Target, a PH domain-containing protein from Chitinophaga (possibly a single domain of it): MRKEKKPHVILKIFNRNGGEGEFTKIITEENQSSYTAQLKGLPEEEKGLIIYKKDENNWFLITKSRVRFASEGIGYELFLEDVDSVGYCRESFEAYSTKFRLSDKNGHDYIVHFDKKDDFITMTQTIYFWNQR

Starting design, a 75-residue minibinder: GRRASKTIEVEGRRITVRARLPEVRTPLAQQAPFIEQLGELEGLSERGFNVVIFAYFRLYERLLEEEERREAARR

The site centred on the target's Y88, F93, I121 and Y128, with accessible strand backbone at G87 and Y88. Around them lay the charged target residues R16, R90, R101, K117 and D118. The binder covered this surface with two helices and their connecting loop.

All structures and outcomes here were computed, with each verdict resting on a predicted interface score and none on an experiment. Each mutant was made from the working design, the best one up to that point, and compared with it.

## Mutant 1: P27->A, N50->Y, L64->Y

The binder's P27, in helix 1, rested on target D118 and I121. In helix 2, N50 lay against target G87 and Y88, hydrogen bonding to the Y88 backbone, and L64 touched target R16. The triple mutant scored below the starting design, and no reliable binding position was predicted for it. Losing the backbone bond may have mattered, but the three effects could not be separated.

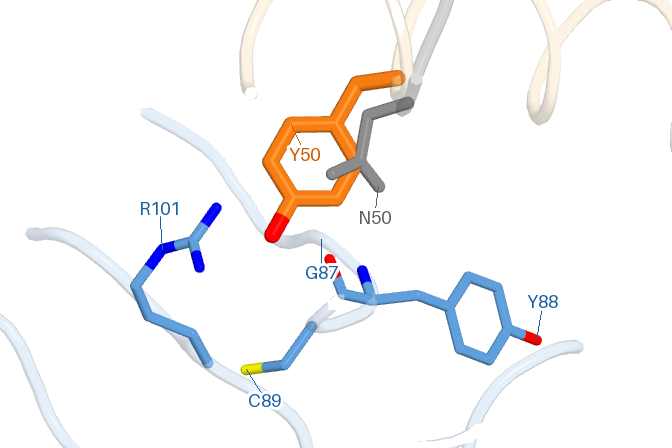
N50->Y overlaid on the earlier pose, with the old side chain gray, the new one orange and target G87, Y88, C89 and R101 blue. The close-ups each come from a single predicted structure, whose polar contacts are dashed; the description keeps to bonds found in a majority of the models.

## Mutant 2: Q31->E, I35->Y, E46->T

In helix 1, Q31 packed against target F93 and I121, while I35 grazed F93. E46, in helix 2, formed a salt bridge with target R101. This combination was inferior by the score, and its placement was uncertain. A new charge against hydrophobic residues was one plausible cost, though no mutation was tested alone.

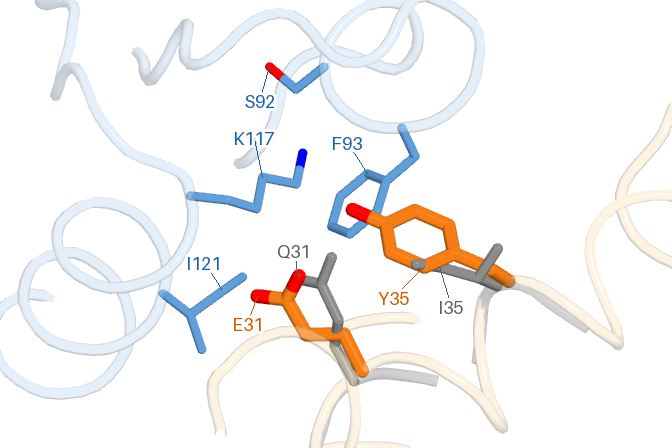
Q31->E and I35->Y overlaid on the earlier pose, near target F93, K117 and I121.

## Mutant 3: N50->D

N50, the binder's link to the backbone of target Y88, was changed on its own. The mutant scored below the starting design and could not be placed with confidence. Aspartate resembles asparagine in shape but lacks its hydrogen bond donor and carries a charge, which suggested that the target strand favored a neutral amide here.

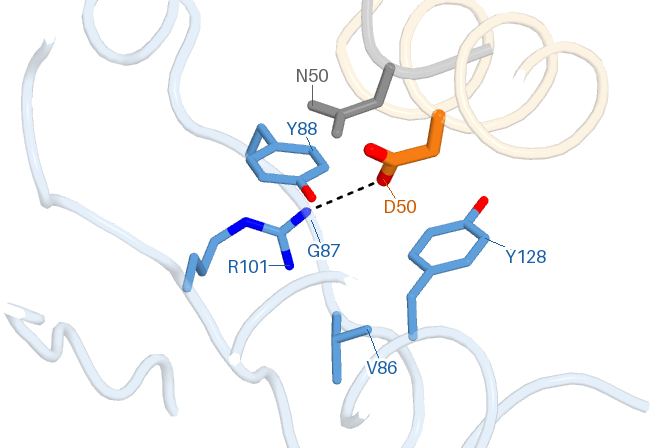
N50->D beside target G87, Y88 and R101.

## Mutant 4: Q31->M

The binder's polar Q31 sat against target F93 and I121. Methionine there scored above glutamine, and this mutant became the working design. M31 touched the same two residues, while binder F54 lost contact with target G87. A flexible nonpolar chain of similar length probably suited this patch because it buried no amide.

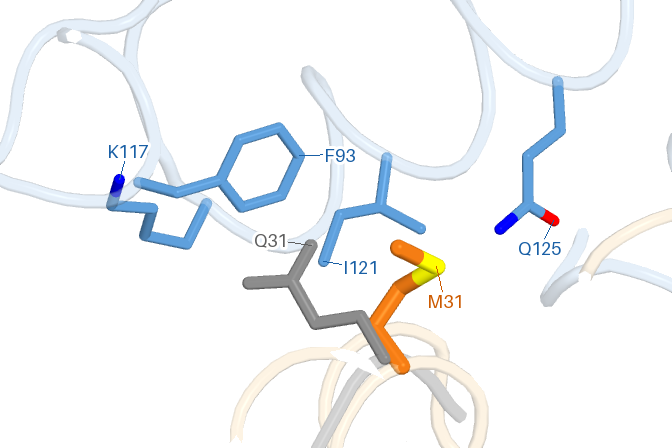
Q31->M with target F93, K117, I121 and Q125.

## Mutant 5: R58->E

R58, in helix 2, had initially hydrogen bonded to target Y128, but in the working design it only brushed target Q132. The charge reversal was superior by the score and was carried forward. E58 made no consistent contact in this prediction, and binder E46 lost its salt bridge to target R101, so the contacts did not explain the gain. A more negative binder may have suited a site ringed by arginines.

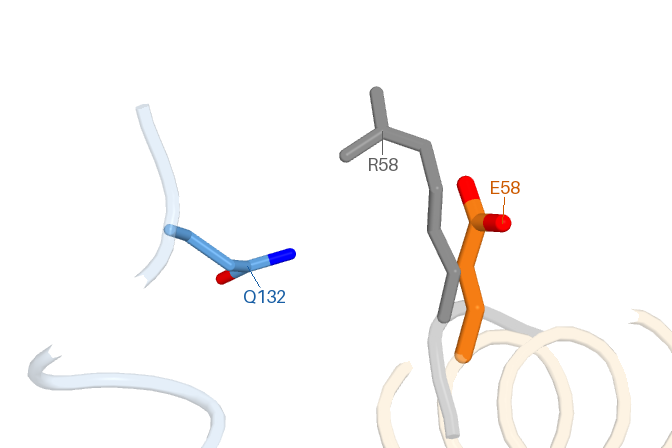
R58->E near target Q132.

## Mutant 6: L28->R

In helix 1, L28 leaned on target K117 and I121 and had a backbone hydrogen bond with target D118. With arginine, the binder scored below the working design. R28 made only glancing contact with D118, so in this setting it seemed to give up leucine's interactions for little return.

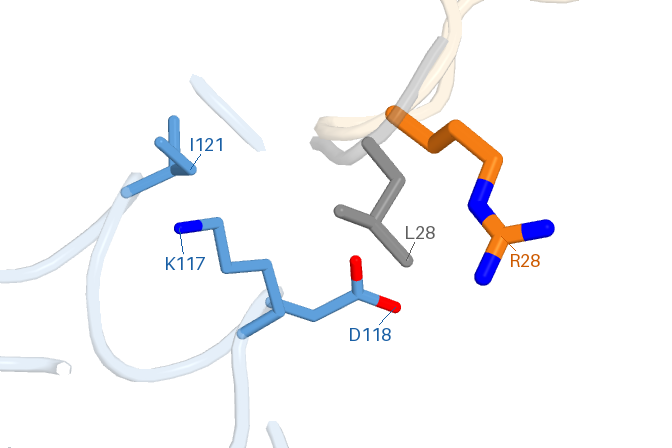
L28->R among target K117, D118 and I121.

## Mutant 7: F54->K

F54, in helix 2, covered target G87, Y88 and Y128 in the working design. Lysine proved inferior by the score. It retained only the Y128 contact, probably because a slender, charged chain could not cover the strand as a flat ring did.

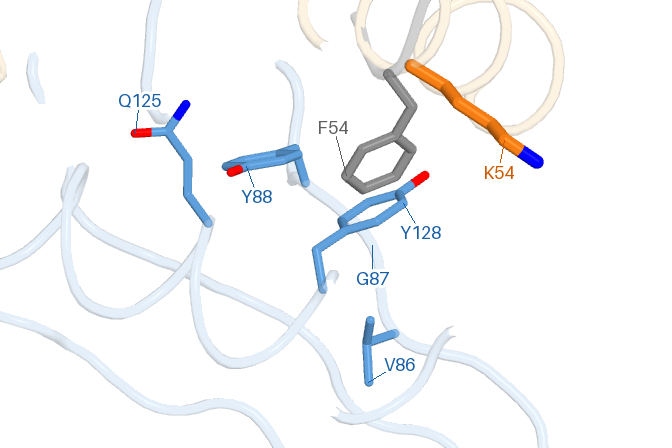
F54->K with target G87, Y88 and Y128.

## Mutant 8: E61->N

E61, in helix 2, formed a salt bridge with target R16. The mutant scored about level with the working design and was not kept. N61 hydrogen bonded to target N17 instead, so one polar contact apparently made up for the other.

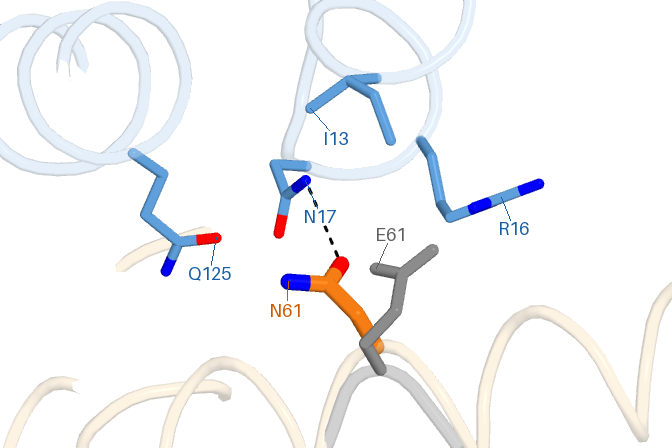
E61->N near target I13, R16 and N17.

## Mutant 9: Q30->P, M31->L, E46->D

The binder's Q30 hydrogen bonded to target N17, M31 lay on target F93 and I121, and E46 skimmed target Y88, C89, R90 and R101. Together the mutations scored far below the working design. P30 hardly reached N17, L31 kept methionine's partners, and D46 formed a salt bridge with R90. Binder S45 gained a backbone hydrogen bond with R90, while binder P27 lost target G18 and I121. Proline may have distorted helix 1, although its effect was not isolated.

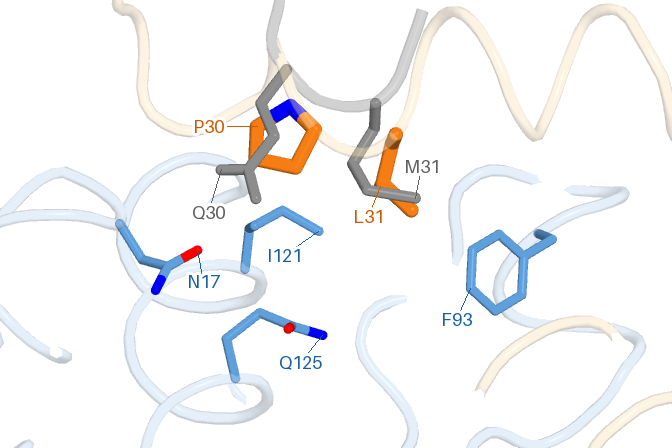
M31->L and Q30->P with target N17, F93, I121 and Q125.

## Mutant 10: E42->A

E42, in the binder's loop, had only a marginal contact with target R90. The score was essentially unchanged by alanine, and E42 stayed. A42 had no lasting target contact, consistent with a position that contributed little.

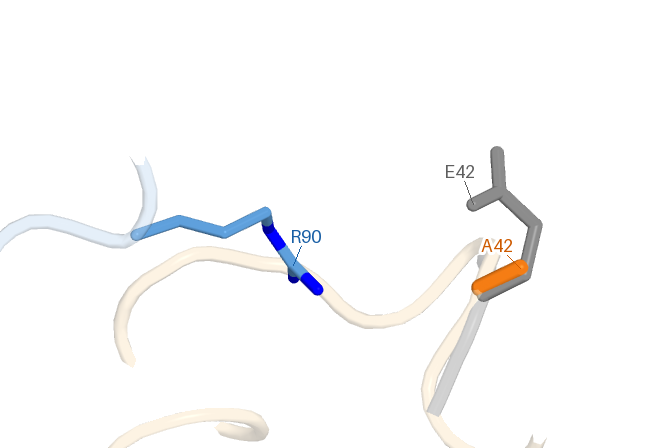
E42->A near target R90.

## Mutant 11: F49->E

F49, in helix 2, nestled against target R90 and F93. Glutamate was far inferior by the score, leaving no dependable pose. Despite the nearby arginine, this position appeared to need a nonpolar group against F93, where burying a carboxylate would be costly.

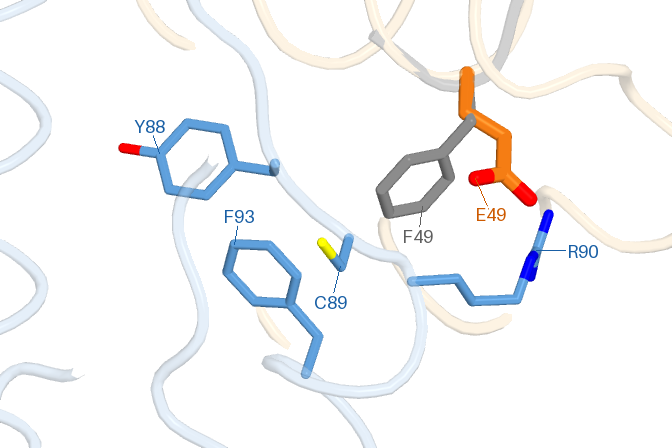
F49->E overlaid on the earlier pose, with target Y88, R90 and F93.

## Mutant 12: I53->T

One turn along helix 2, I53 pressed against target Y88. This mutant scored far below the working design. T53 still touched Y88, so the contacts alone did not account for the drop. A smaller side chain bearing a hydroxyl probably filled this hydrophobic space poorly.

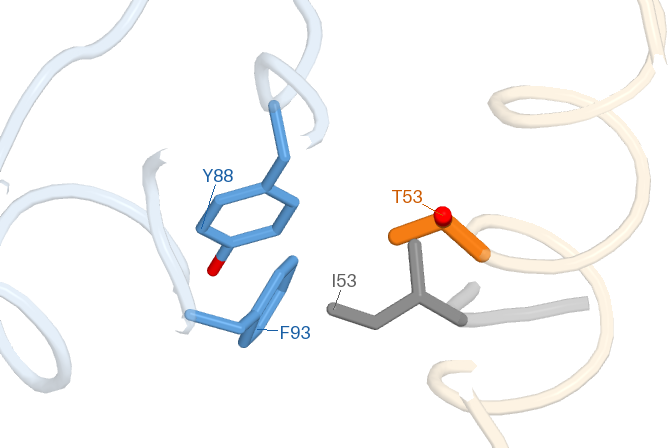
I53->T beside target Y88 and F93.

## Mutant 13: L64->V

L64 lay along target R16, late in helix 2. Valine scored on a par with leucine and was not adopted. It kept the R16 contact, suggesting that a smaller nonpolar group sufficed at this edge.

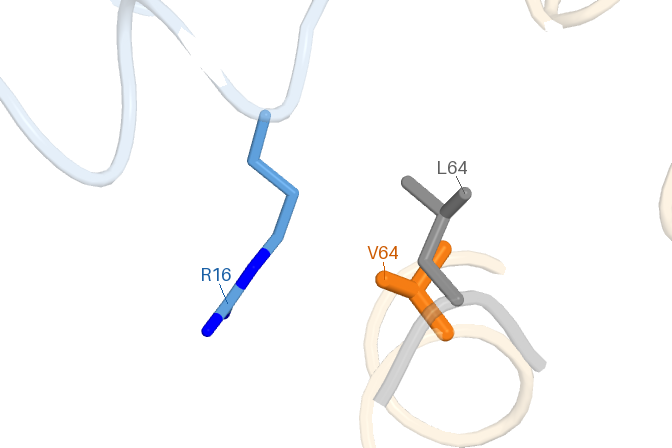
L64->V beside target R16.

## Mutant 14: F49->M

The binder's F49, against target R90 and F93, was this time replaced with methionine. The result was superior by the score and became the working design. M49 touched only F93, while binder E46 settled against R90 and regained its salt bridge with target R101. Binder M31 lost its F93 contact. Methionine may have preserved the nonpolar character that glutamate lacked while leaving E46 more room.

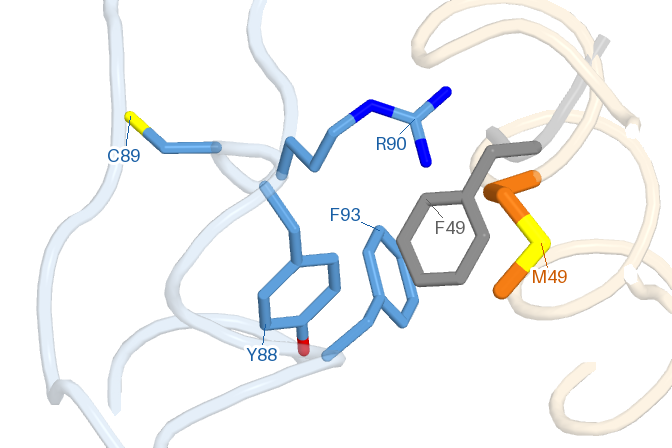
F49->M with target Y88, C89, R90 and F93.

## Mutant 15: P27->K, L44->W, F57->Y

The binder's P27 sat on target G18, D118 and I121. L44, in the loop, had a backbone hydrogen bond with target R90, and F57, in helix 2, contacted target Y88 and Q125. The mutant scored far below the working design and had no trustworthy placement. All three replacements were larger, so crowding was plausible, but none could be singled out.

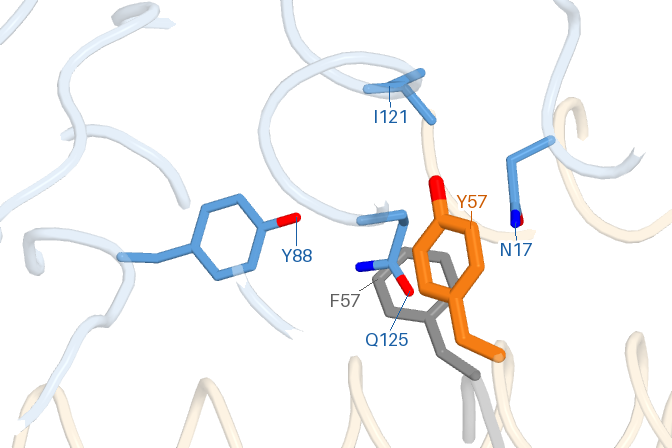
F57->Y overlaid on the earlier pose, near target N17, Y88, I121 and Q125.

## Mutant 16: G39->S

G39, in helix 1 near the loop, had no regular contact with the target. Serine was inferior by the score. It made no steady contact either, leaving the result unexplained at the interface. Glycine may have helped the binder turn into its loop.

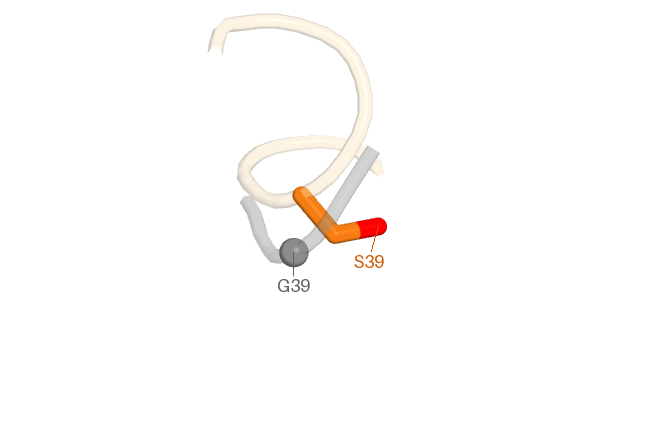
G39->S, with no target residue close enough to draw.

## Mutant 17: L28->R, I53->L, E61->Q

The binder's L28 touched target K117, I53 lay on target Y88 and F93, and E61 packed against target R16 in a salt bridge. The combination scored above the working design, and all three mutations were kept. R28 formed a salt bridge with target D118, L53 retained both aromatic partners, and Q61 hydrogen bonded to target N17. Binder F54 gained target V86, binder F54 and F57 lost Y88, and binder E46 no longer sat near the like charge of target E91.

L28->R alone had lowered the score in an earlier background, where it made no salt bridge. A shift in packing may have brought D118 within reach, but the gain could be credited only to the set.

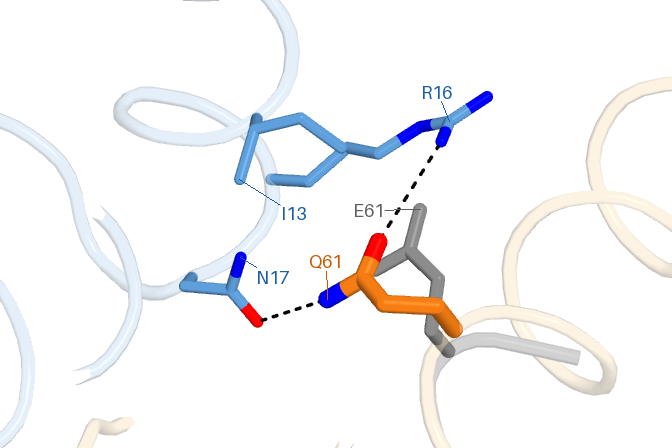
E61->Q near target I13, R16 and N17.

## Mutant 18: E68->D

E68, toward the end of helix 2, formed a salt bridge with target R16. The shorter acid roughly tied with the working design, so E68 remained. D68 preserved the bridge, and binder N50 gained contact with target F93. Charge seemed to matter more than length here.

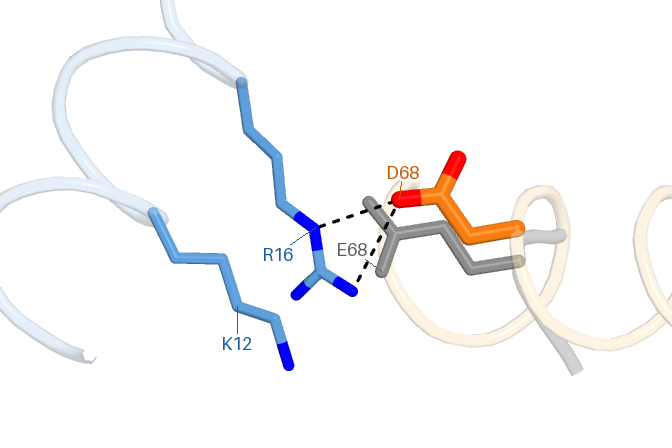
E68->D with target K12 and R16.

## Mutant 19: R28->F

The binder's R28 was paired with target D118. Phenylalanine scored below arginine and was dropped. F28 lay against target K117 and I121, with a backbone hydrogen bond to D118, while binder Q30 traded its hydrogen bond to target N17 for contact with I121. The added packing apparently did not repay the lost polar interactions.

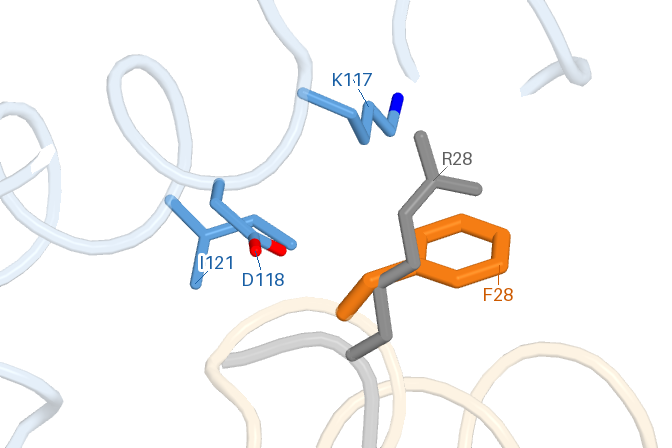
R28->F among target K117, D118 and I121.

## The final design and what the predictions favored

Mutant 17 was the best overall and scored far above the start. It carried L28->R, Q31->M, F49->M, I53->L, R58->E and E61->Q.

Final sequence: GRRASKTIEVEGRRITVRARLPEVRTPRAQMAPFIEQLGELEGLSERGMNVVLFAYFELYQRLLEEEERREAARR

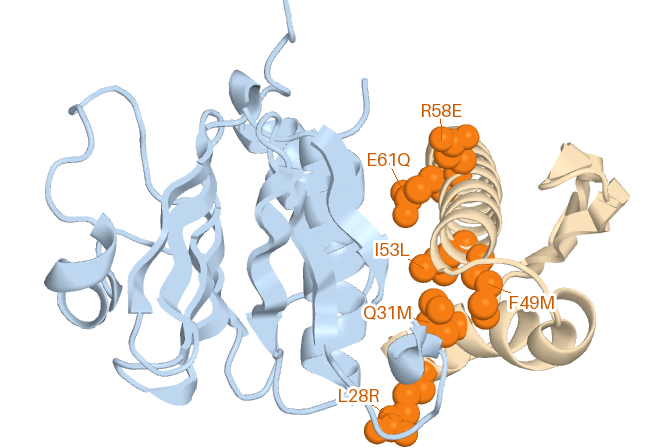
The final complex, with the target pale blue, the binder pale orange and side chains that differ from the start as orange spheres.

The final interface was predicted with confidence, and its core was nonpolar. Binder M31 met target I121, binder F34, L38 and M49 met target F93, and binder L53 spanned target Y88 and F93. Binder F54 and F57 both lay against target Y128. The predictions favored methionine at 31 and 49, leucine or isoleucine at 53, and phenylalanine over lysine at 54. They also favored keeping N50 as a neutral amide against the target's Y88 backbone.

At the rim, the best-scoring binder offered complementary polar groups: R28 for target D118, E46 for target R101, E65 and E68 for target R16, and Q30 and Q61 for target N17. Arginine at 28 was favored only in the company of other changes. Glutamate was preferred to arginine at 58, and in the final model it hydrogen bonded to target Y128 and Q132. Binder positions 42, 61, 64 and 68 tolerated the single mutations tried.

The predictions argued against acids at 49 or 50, lysine at 54, threonine at 53 and serine at 39. Among single mutations, the largest predicted losses came from putting polar or charged groups at 49 and 53, against the target's aromatic patch.